# Remodelling an antibody interface with an acyltransferase

The target, an acyltransferase from Pseudoprevotella muciniphila: MRCRIDYSGGLEIGQGTHIAWGTYIITHTHGYDHNNAPEPCPLRIGKNVFIGAKVIITPNVATIGDNAMIGTGSVVTKDVPENAVVAGNPARIIKYRELS

The starting antibody Fv: VH: QVQLVQSGAEVKKPGSSVKVSCKASGGSLKYSYISWVRQAPGQGLEWMGWILLLDGDTNYAQKFQGRVIITADESSNTAYMELNSLKSEDTAVYYCAKMRQIREGGILELGGNGFGIWGQGTMVTVSS VL: DIVLTQTPLSLPVSLGDQASISCRSSQSLVDSEGINYLHWYLQKPGQSPKLLIYKASNRFSGVPDRFSGSGSGTDFTLKISRVEAEDLGVYFCSQDILNQPYTFGAGTKLELK

Predicted complex (target, then binder):
């Protein structure tokens, strides 16, 4: 099994980041009109991020901060702060990693 | 220790709105989920929604979607619940409740641990 | 929404009795790590609810050891080994599992015979 990664709109992935199998990343949108050309929605994923299996990252996500964790099966619909652990559909912050 | 103090009782007419405040003392609510839960006289507890003060994210029970607005002001350490288009069946005690946090092993858990701290409740009476 | 069904709805007791209250969930409350997102509260007359048991079986700080919780998945039980006058009131189960609106059971009134 493999990830489905749309990098056409721009995608940066920081060092040490791990993405588990079956995850979909989407970096473009058509807006609300099906006939529109794709619009880029660039995404920056920080360093040492862990993205669980079968995660969906929607185009309106611009950043996933350093040391974030995204739980398996989550649907990420907004930016994830650094050190946050998110889970669910839609994903919400459930924990913070206190890395100091 | 965090304590939650709510605004005073209110008497409202049908069709109006009410806004209840929930102010914390003894600690910051920044990383806290605050829920609003109501209890009609002689009845059980009914969850209305939550807010995370950190980013203002909210989630509402479907029954209240479109009528409830939950907000917060981090600088004043206060959460608010506004219920619009009041009906007589909205007569209830309204509680704010803080989701219990657990700090363990370098991890701060924000939810899934029940409501550890409750406000004193605010009676809202809707009558003509 | 997840429905929590409590039985009995009224539980008459004498002081010193053992009491047992059931909460059954319409959907499983256990996650892949074995954690149950089921909690118990006591509401005394005129007071806010107070947390007793969290995650099915863990006593909250200051809760006497005569209170115990058990169960997993869909079936949960709260037990009081020797009922004292201060234990009288209405007991609620609740759930806060991920991806679901939070819900409460209808309550069990623990009252003197």
């Amino acid at each position: 099994m493999r990830c489905r990664i749309d990098y056409s709109g721009g995608l940066e992935i920081g060092q040490g980041t791990h993405i588990a199998w079956g995850t979909y990343i989407i970096t473009h949108t058509h807006g609300y009109d099906h006939n529109n050309a794709p619009e880029p929605c660039p995404l920056r994923i920080g360093k040492n991020v862990f993205i669980g299996a079968k995660v969906i990252i929607t185009p309106n996500v611009a950043t996933i901060g350093d040391n974030a964790m995204i739980g398996t099966g989550s649907v990420v619909t907004k930016d994830v702060p650094e050190n946050a652990v998110v889970a669910g559909n839609p994903a919400r912050i459930i924990k913070y990693r206190e890395l100091s | 220790q965090v304590q939650l103090v709510q605004s005073g009782a209110e008497v409202k007419k049908p069709g109006s709105s009410v806004k209840v405040s929930c102010k914390a003392s003894g600690g910051s609510l920044k990383y806290s989920y605050i829920s609003w839960v109501r209890q009609a006289p002689g009845q059980g507890l009914e969850w209305m929604g939550w807010i995370l003060l950190l980013d203002g994210d909210t989630n509402y029970a479907q029954k209240f979607q479109g009528r409830v607005i939950i907000t917060a002001d981090e600088s004043s350490n206060t959460a608010y619940m506004e219920l619009n288009s009041l009906k007589s069946e909205d007569t209830a005690v309204y509680y704010c409740a803080k989701m219990r946090q657990i700090r363990e092993g370098g991890i701060l858990e924000l939810g899934g641990n029940g409501f550890g701290i409750w406000g004193q409740g605010t009676m809202v009476t809707v009558s003509s | 929404d997840i429905v929590l069904t409590q039985t009995p709805l009224s539980l008459p007791v004498s002081l010193g009795d053992q009491a047992s209250i059931s909460c059954r969930s319409s959907q499983s409350l256990v996650d892949s790590e074995g954690i149950n997102y089921l909690h118990w509260y006591l509401q005394k007359p005129g007071q806010s609810p107070k947390l007793l048991i969290y995650k099915a079986s863990n006593r909250f700080s200051g809760v006497p050891d005569r209170f115990s919780g058990s169960g997993s998945g869909t079936d949960f039980t709260l037990k009081i080994s020797r009922v004292e006058a201060e234990d009288l009131g209405v007991y609620f189960c609740s759930q806060d599992i991920l991806n679901q609106p939070y819900t409460f059971g209808a309550g069990t009134k623990l009252e003197l015979k």

All structures and binding effects here are computed rather than measured. Numbering is sequential along each chain; H: and L: mark the antibody's heavy and light chains, and target residues have no prefix.

The site centres on the target's strand residues Arg92 to Arg97 and their flanking loops. CDR-H3 runs alongside, making backbone hydrogen bonds with Ile94, Tyr96 and Glu98. CDR-H1 and CDR-H2 meet Lys78, Arg92, Ile93 and Tyr96, while CDR-L3 reaches the stretch from Ala87 to Arg92.

## Round 1: H:L54W

H:L54W leaves predicted affinity about unchanged. In CDR-H2, H:Leu54 rests against Tyr96, and the larger indole also reaches Pro81, Ala84 and Ile93. That wider coverage brings no clear benefit, so the starting design remains the baseline.

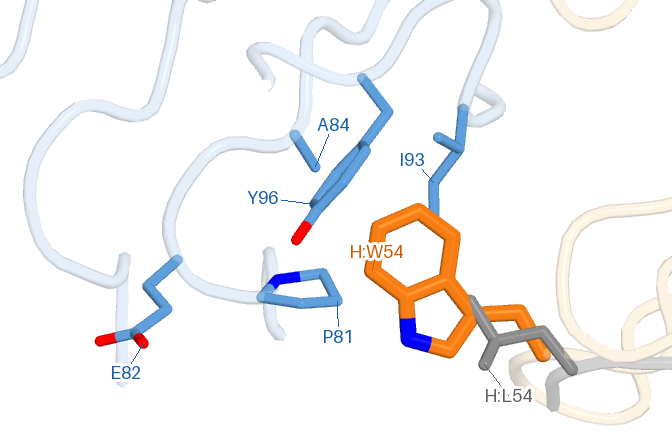
H:L54W near Pro81, Ala84, Ile93 and Tyr96, with the old side chain gray, the new one orange and target residues blue. In every panel, a dashed line is a polar contact in that particular model; a bond that most other predictions lack is treated as absent in the text.

## Round 2: H:L52N

In the H:L52N variant, the modelled interaction is greatly weakened. H:Leu52 of CDR-H2 lies against Ile93, and a polar amide may be a poor substitute in this background. The variant cannot be placed reliably on the target, so that explanation is tentative. Leucine stays.

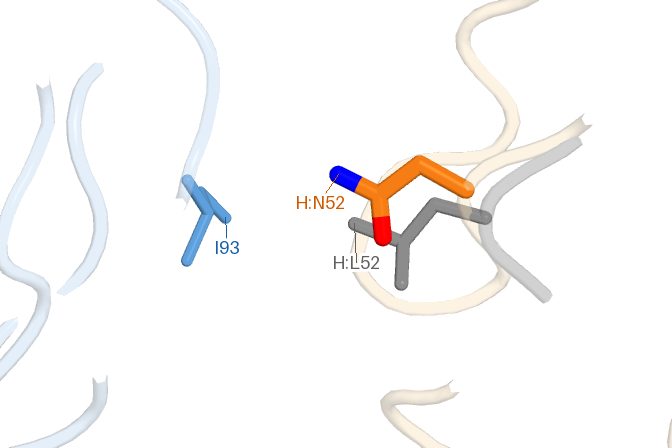
H:L52N beside Ile93, with the variant overlaid on the baseline pose.

## Round 3: L:I97V

The L:I97V variant is predicted to bind more tightly than the baseline, and replaces it. Neither side chain at this CDR-L3 position holds a contact with the target, so removing a methyl group may act through the neighbours. L:Leu98 trades Gly88 for Ile94, and L:Asn99 gains a hydrogen bond to the Pro90 backbone, although H:Asp55 loses its salt bridge with Lys78.

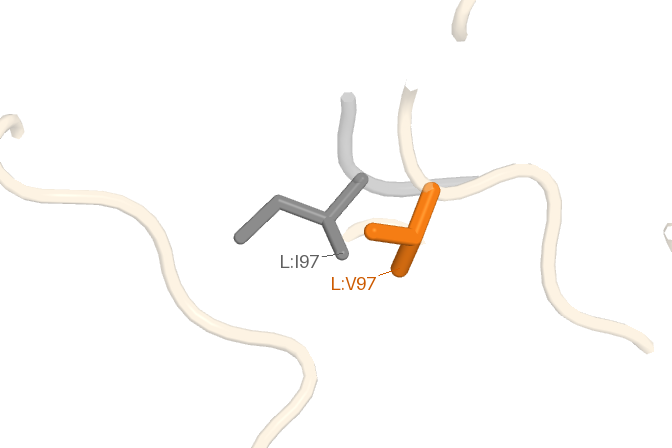
L:I97V, with no target residue near enough to draw.

## Round 4: H:W50A and H:L54K

H:W50A with H:L54K is predicted to reduce affinity sharply, and is dropped. In the baseline, H:Trp50 lies against Arg92, while H:Leu54 only grazes Ile93 and Tyr96. Removing an aromatic face from beside an arginine could be costly, but there is no dependable model of this complex, and the changes come together.

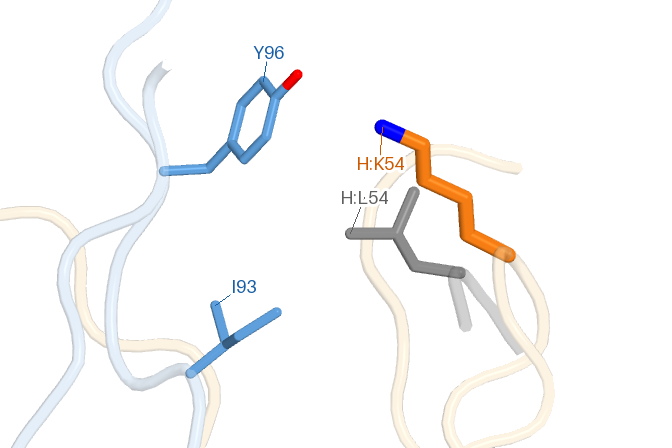
H:L54K near Ile93 and Tyr96, with the variant overlaid on the baseline pose.

## Round 5: H:G111W and H:F115L

Together, H:G111W and H:F115L raise predicted affinity, and both enter the baseline. Where H:Gly111 of CDR-H3 only brushes Ile94, tryptophan lays a broad nonpolar surface against it. Position H:115 makes no lasting target contact with either side chain. Meanwhile, Arg92 exchanges its hydrogen bond with L:Tyr102 for a salt bridge with H:Asp57. Covering Ile94 is a plausible explanation, though neither change is tested alone.

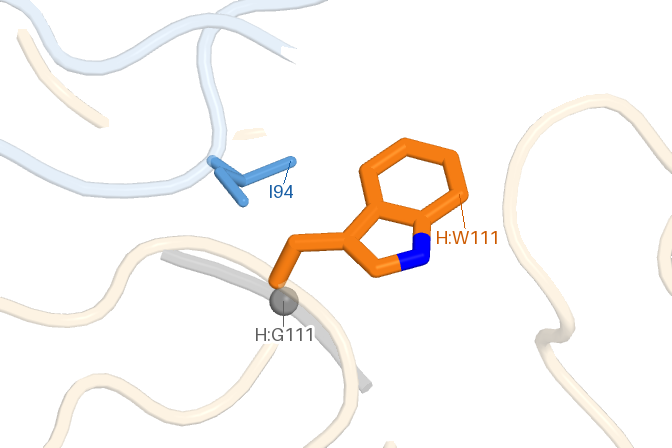
H:G111W beside Ile94.

## Round 6: H:L108M and H:E109F

With H:L108M and H:E109F, computed binding is roughly preserved, and the baseline stands. Methionine keeps leucine's backbone hydrogen bond with Tyr96 and its contact with Glu98, while phenylalanine lies against Lys95 as glutamate does. This suggests that the Lys95 contact does not require a negative charge.

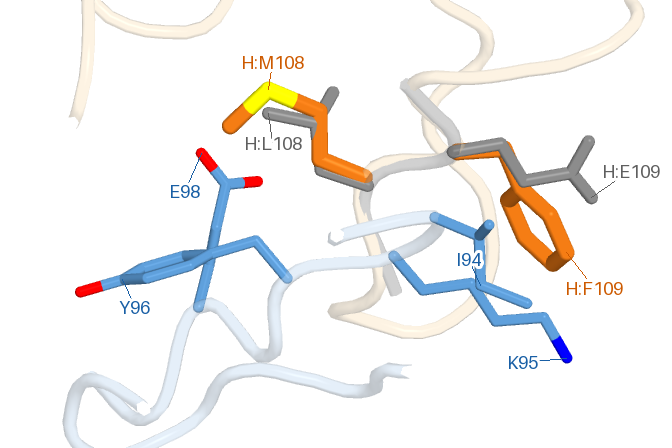
H:L108M and H:E109F alongside Ile94, Lys95, Tyr96 and Glu98.

## Round 7: H:L54F and H:R103A

The variant carrying H:L54F and H:R103A is expected to bind far less tightly than the baseline, and is set aside. Phenylalanine firms up leucine's glancing contact with Pro81, but alanine removes the salt bridge from H:Arg103 of CDR-H3 to Glu98. Since H:54 tolerates tryptophan in round 1, the lost charge pair is the likelier cause.

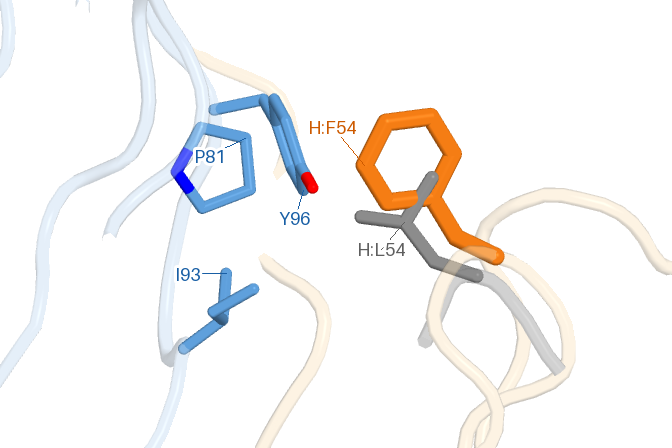
H:L54F near Pro81, Ile93 and Tyr96.

## Round 8: H:T58N and L:N99I

H:T58N with L:N99I is predicted to cut affinity substantially, so neither is kept. L:Asn99 hydrogen-bonds to the backbone of Asn89 and Pro90, whereas isoleucine has no polar side-chain atoms and only skims Gly88 and Asn89. In CDR-H2, the faint contact of H:Thr58 with Arg92 disappears, as does the H:Asp57 salt bridge to that arginine. Either loop's losses could matter.

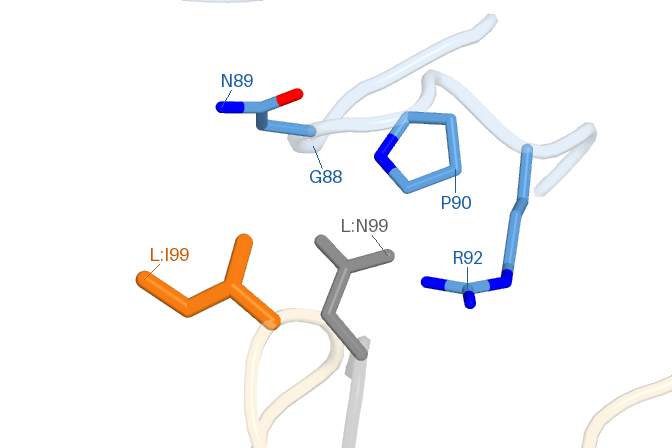
L:N99I beside Gly88, Asn89, Pro90 and Arg92.

## Round 9: H:L52N

On the present baseline, H:L52N leaves predicted affinity about the same, and is not adopted. Asparagine makes only marginal contact with Ile93, but H:Tyr33 and H:Leu54 now close against that residue. They may compensate for the missing leucine, and the contrast with round 2 shows how much a change can depend on its background.

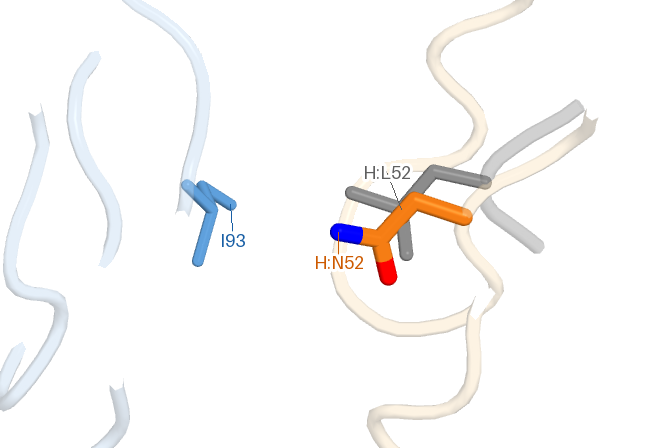
H:L52N next to Ile93.

## Round 10: H:L54K

In the H:L54K variant, the modelled interaction keeps about the same strength, and the baseline holds. Lysine settles against Tyr96, which leucine only grazes, perhaps using its long aliphatic stem. This points to H:W50A as the trouble in round 4, although the baselines differ.

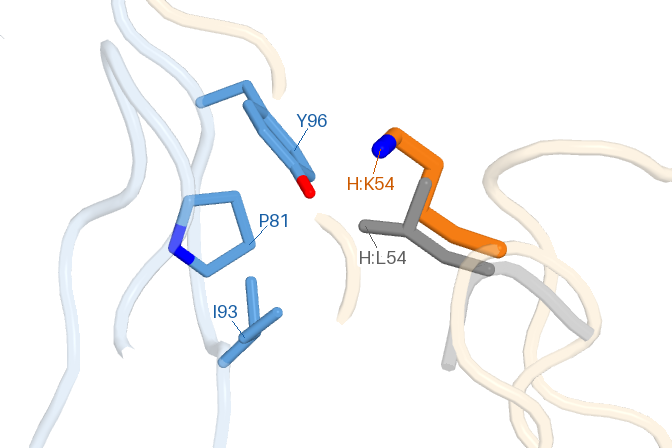
H:L54K near Pro81, Ile93 and Tyr96.

## Round 11: H:L108R and L:N99G

The complex with H:L108R and L:N99G is predicted to be much weaker than the baseline, and the pair is discarded. Arginine retains the backbone bond with Tyr96 and adds a salt bridge to Glu98. Glycine, however, gives up asparagine's hold on the loop from Gly88 to Pro90. Alongside round 8, this implicates the loss of L:Asn99 without isolating it.

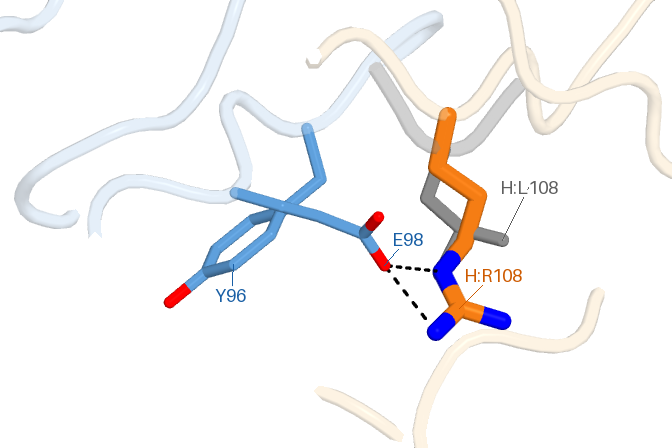
H:L108R beside Tyr96 and Glu98.

## Round 12: H:R100H and H:L110I

H:R100H with H:L110I is predicted to enhance affinity, and both are carried forward. At H:110, isoleucine keeps the backbone bond and contact with Ile94, but touches Ile93 in place of Lys95. A β-branched side chain may suit this strand-like pairing and its nonpolar partners. Neither residue at H:100 engages the target consistently, though an indirect contribution is possible.

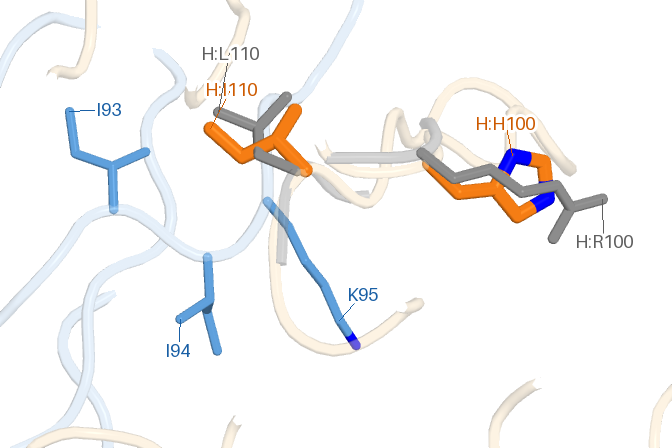
H:L110I and H:R100H, with Ile93, Ile94 and Lys95.

## Round 13: H:L52V and H:W111D

Combining H:L52V and H:W111D lowers predicted affinity, so the baseline stays. The shorter valine loses contact with Ile93. Aspartate still touches Ile94 and forms a salt bridge with Arg92, but tryptophan's backbone bond to Ile94 is gone, as is the contact from L:Leu98 to that residue. The new charge pair apparently cannot offset a looser fit around these isoleucines.

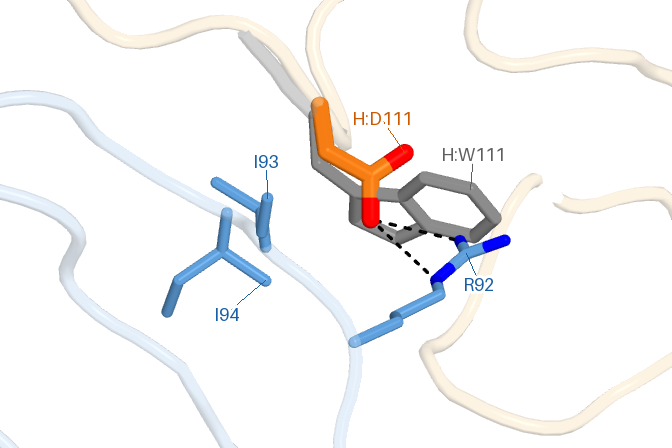
H:W111D near Arg92, Ile93 and Ile94.

## Round 14: H:Y33W and H:L52A

With H:Y33W and H:L52A, the computed interaction is weakened, and neither change is kept. In CDR-H1, tryptophan preserves tyrosine's hydrogen bond to the Ile93 backbone and adds contact with Arg92, while alanine falls short of Ile93. L:Asn99 gains a hydrogen bond to Arg92 but no longer nestles against Gly88 and Asn89. Either the exposure of Ile93 or this rearrangement could contribute.

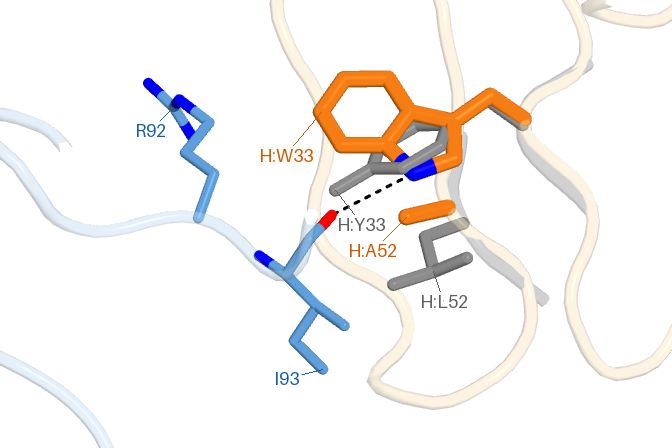
H:Y33W and H:L52A beside Arg92 and Ile93.

## The resulting design and what the target wants

The best design comes from round 12 and carries L:I97V, H:R100H, H:L110I, H:G111W and H:F115L. It is predicted to bind far better than the start, with moderate confidence in the modelled interface.

Its sequence: VH: QVQLVQSGAEVKKPGSSVKVSCKASGGSLKYSYISWVRQAPGQGLEWMGWILLLDGDTNYAQKFQGRVIITADESSNTAYMELNSLKSEDTAVYYCAKMHQIREGGILEIWGNGLGIWGQGTMVTVSS VL: DIVLTQTPLSLPVSLGDQASISCRSSQSLVDSEGINYLHWYLQKPGQSPKLLIYKASNRFSGVPDRFSGSGSGTDFTLKISRVEAEDLGVYFCSQDVLNQPYTFGAGTKLELK

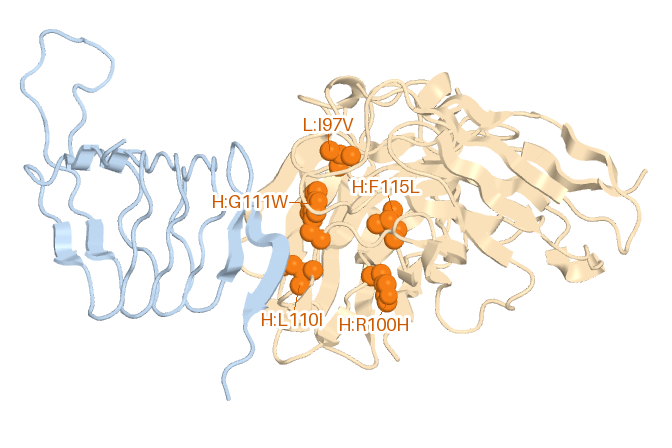
The whole final complex, with the target pale blue, the antibody pale orange and side chains that differ from the start as orange spheres.

The predictions favor a CDR-H3 backbone paired with Ile94, Tyr96 and Glu98, together with nonpolar cover for Ile93 and Ile94 from H:Leu52, H:Ile110, H:Trp111 and L:Leu98. Around this core, they favor aromatic H:Trp50 and acidic H:Asp57 at Arg92, positive H:Arg103 at Glu98, and the amide of L:Asn99 against the Asn89 and Pro90 backbone. Most of these preferences are inferred from paired changes.

Valine is preferred to isoleucine at L:97, despite making no direct contact. Position H:54 accepts tryptophan or lysine, and H:108 and H:109 accept methionine and phenylalanine together, without clear gain. The models argue against shrinking the side chains around Ile93 and Ile94 or removing H:Trp50, H:Arg103 or L:Asn99, and a new salt bridge elsewhere should not be expected to repay such losses.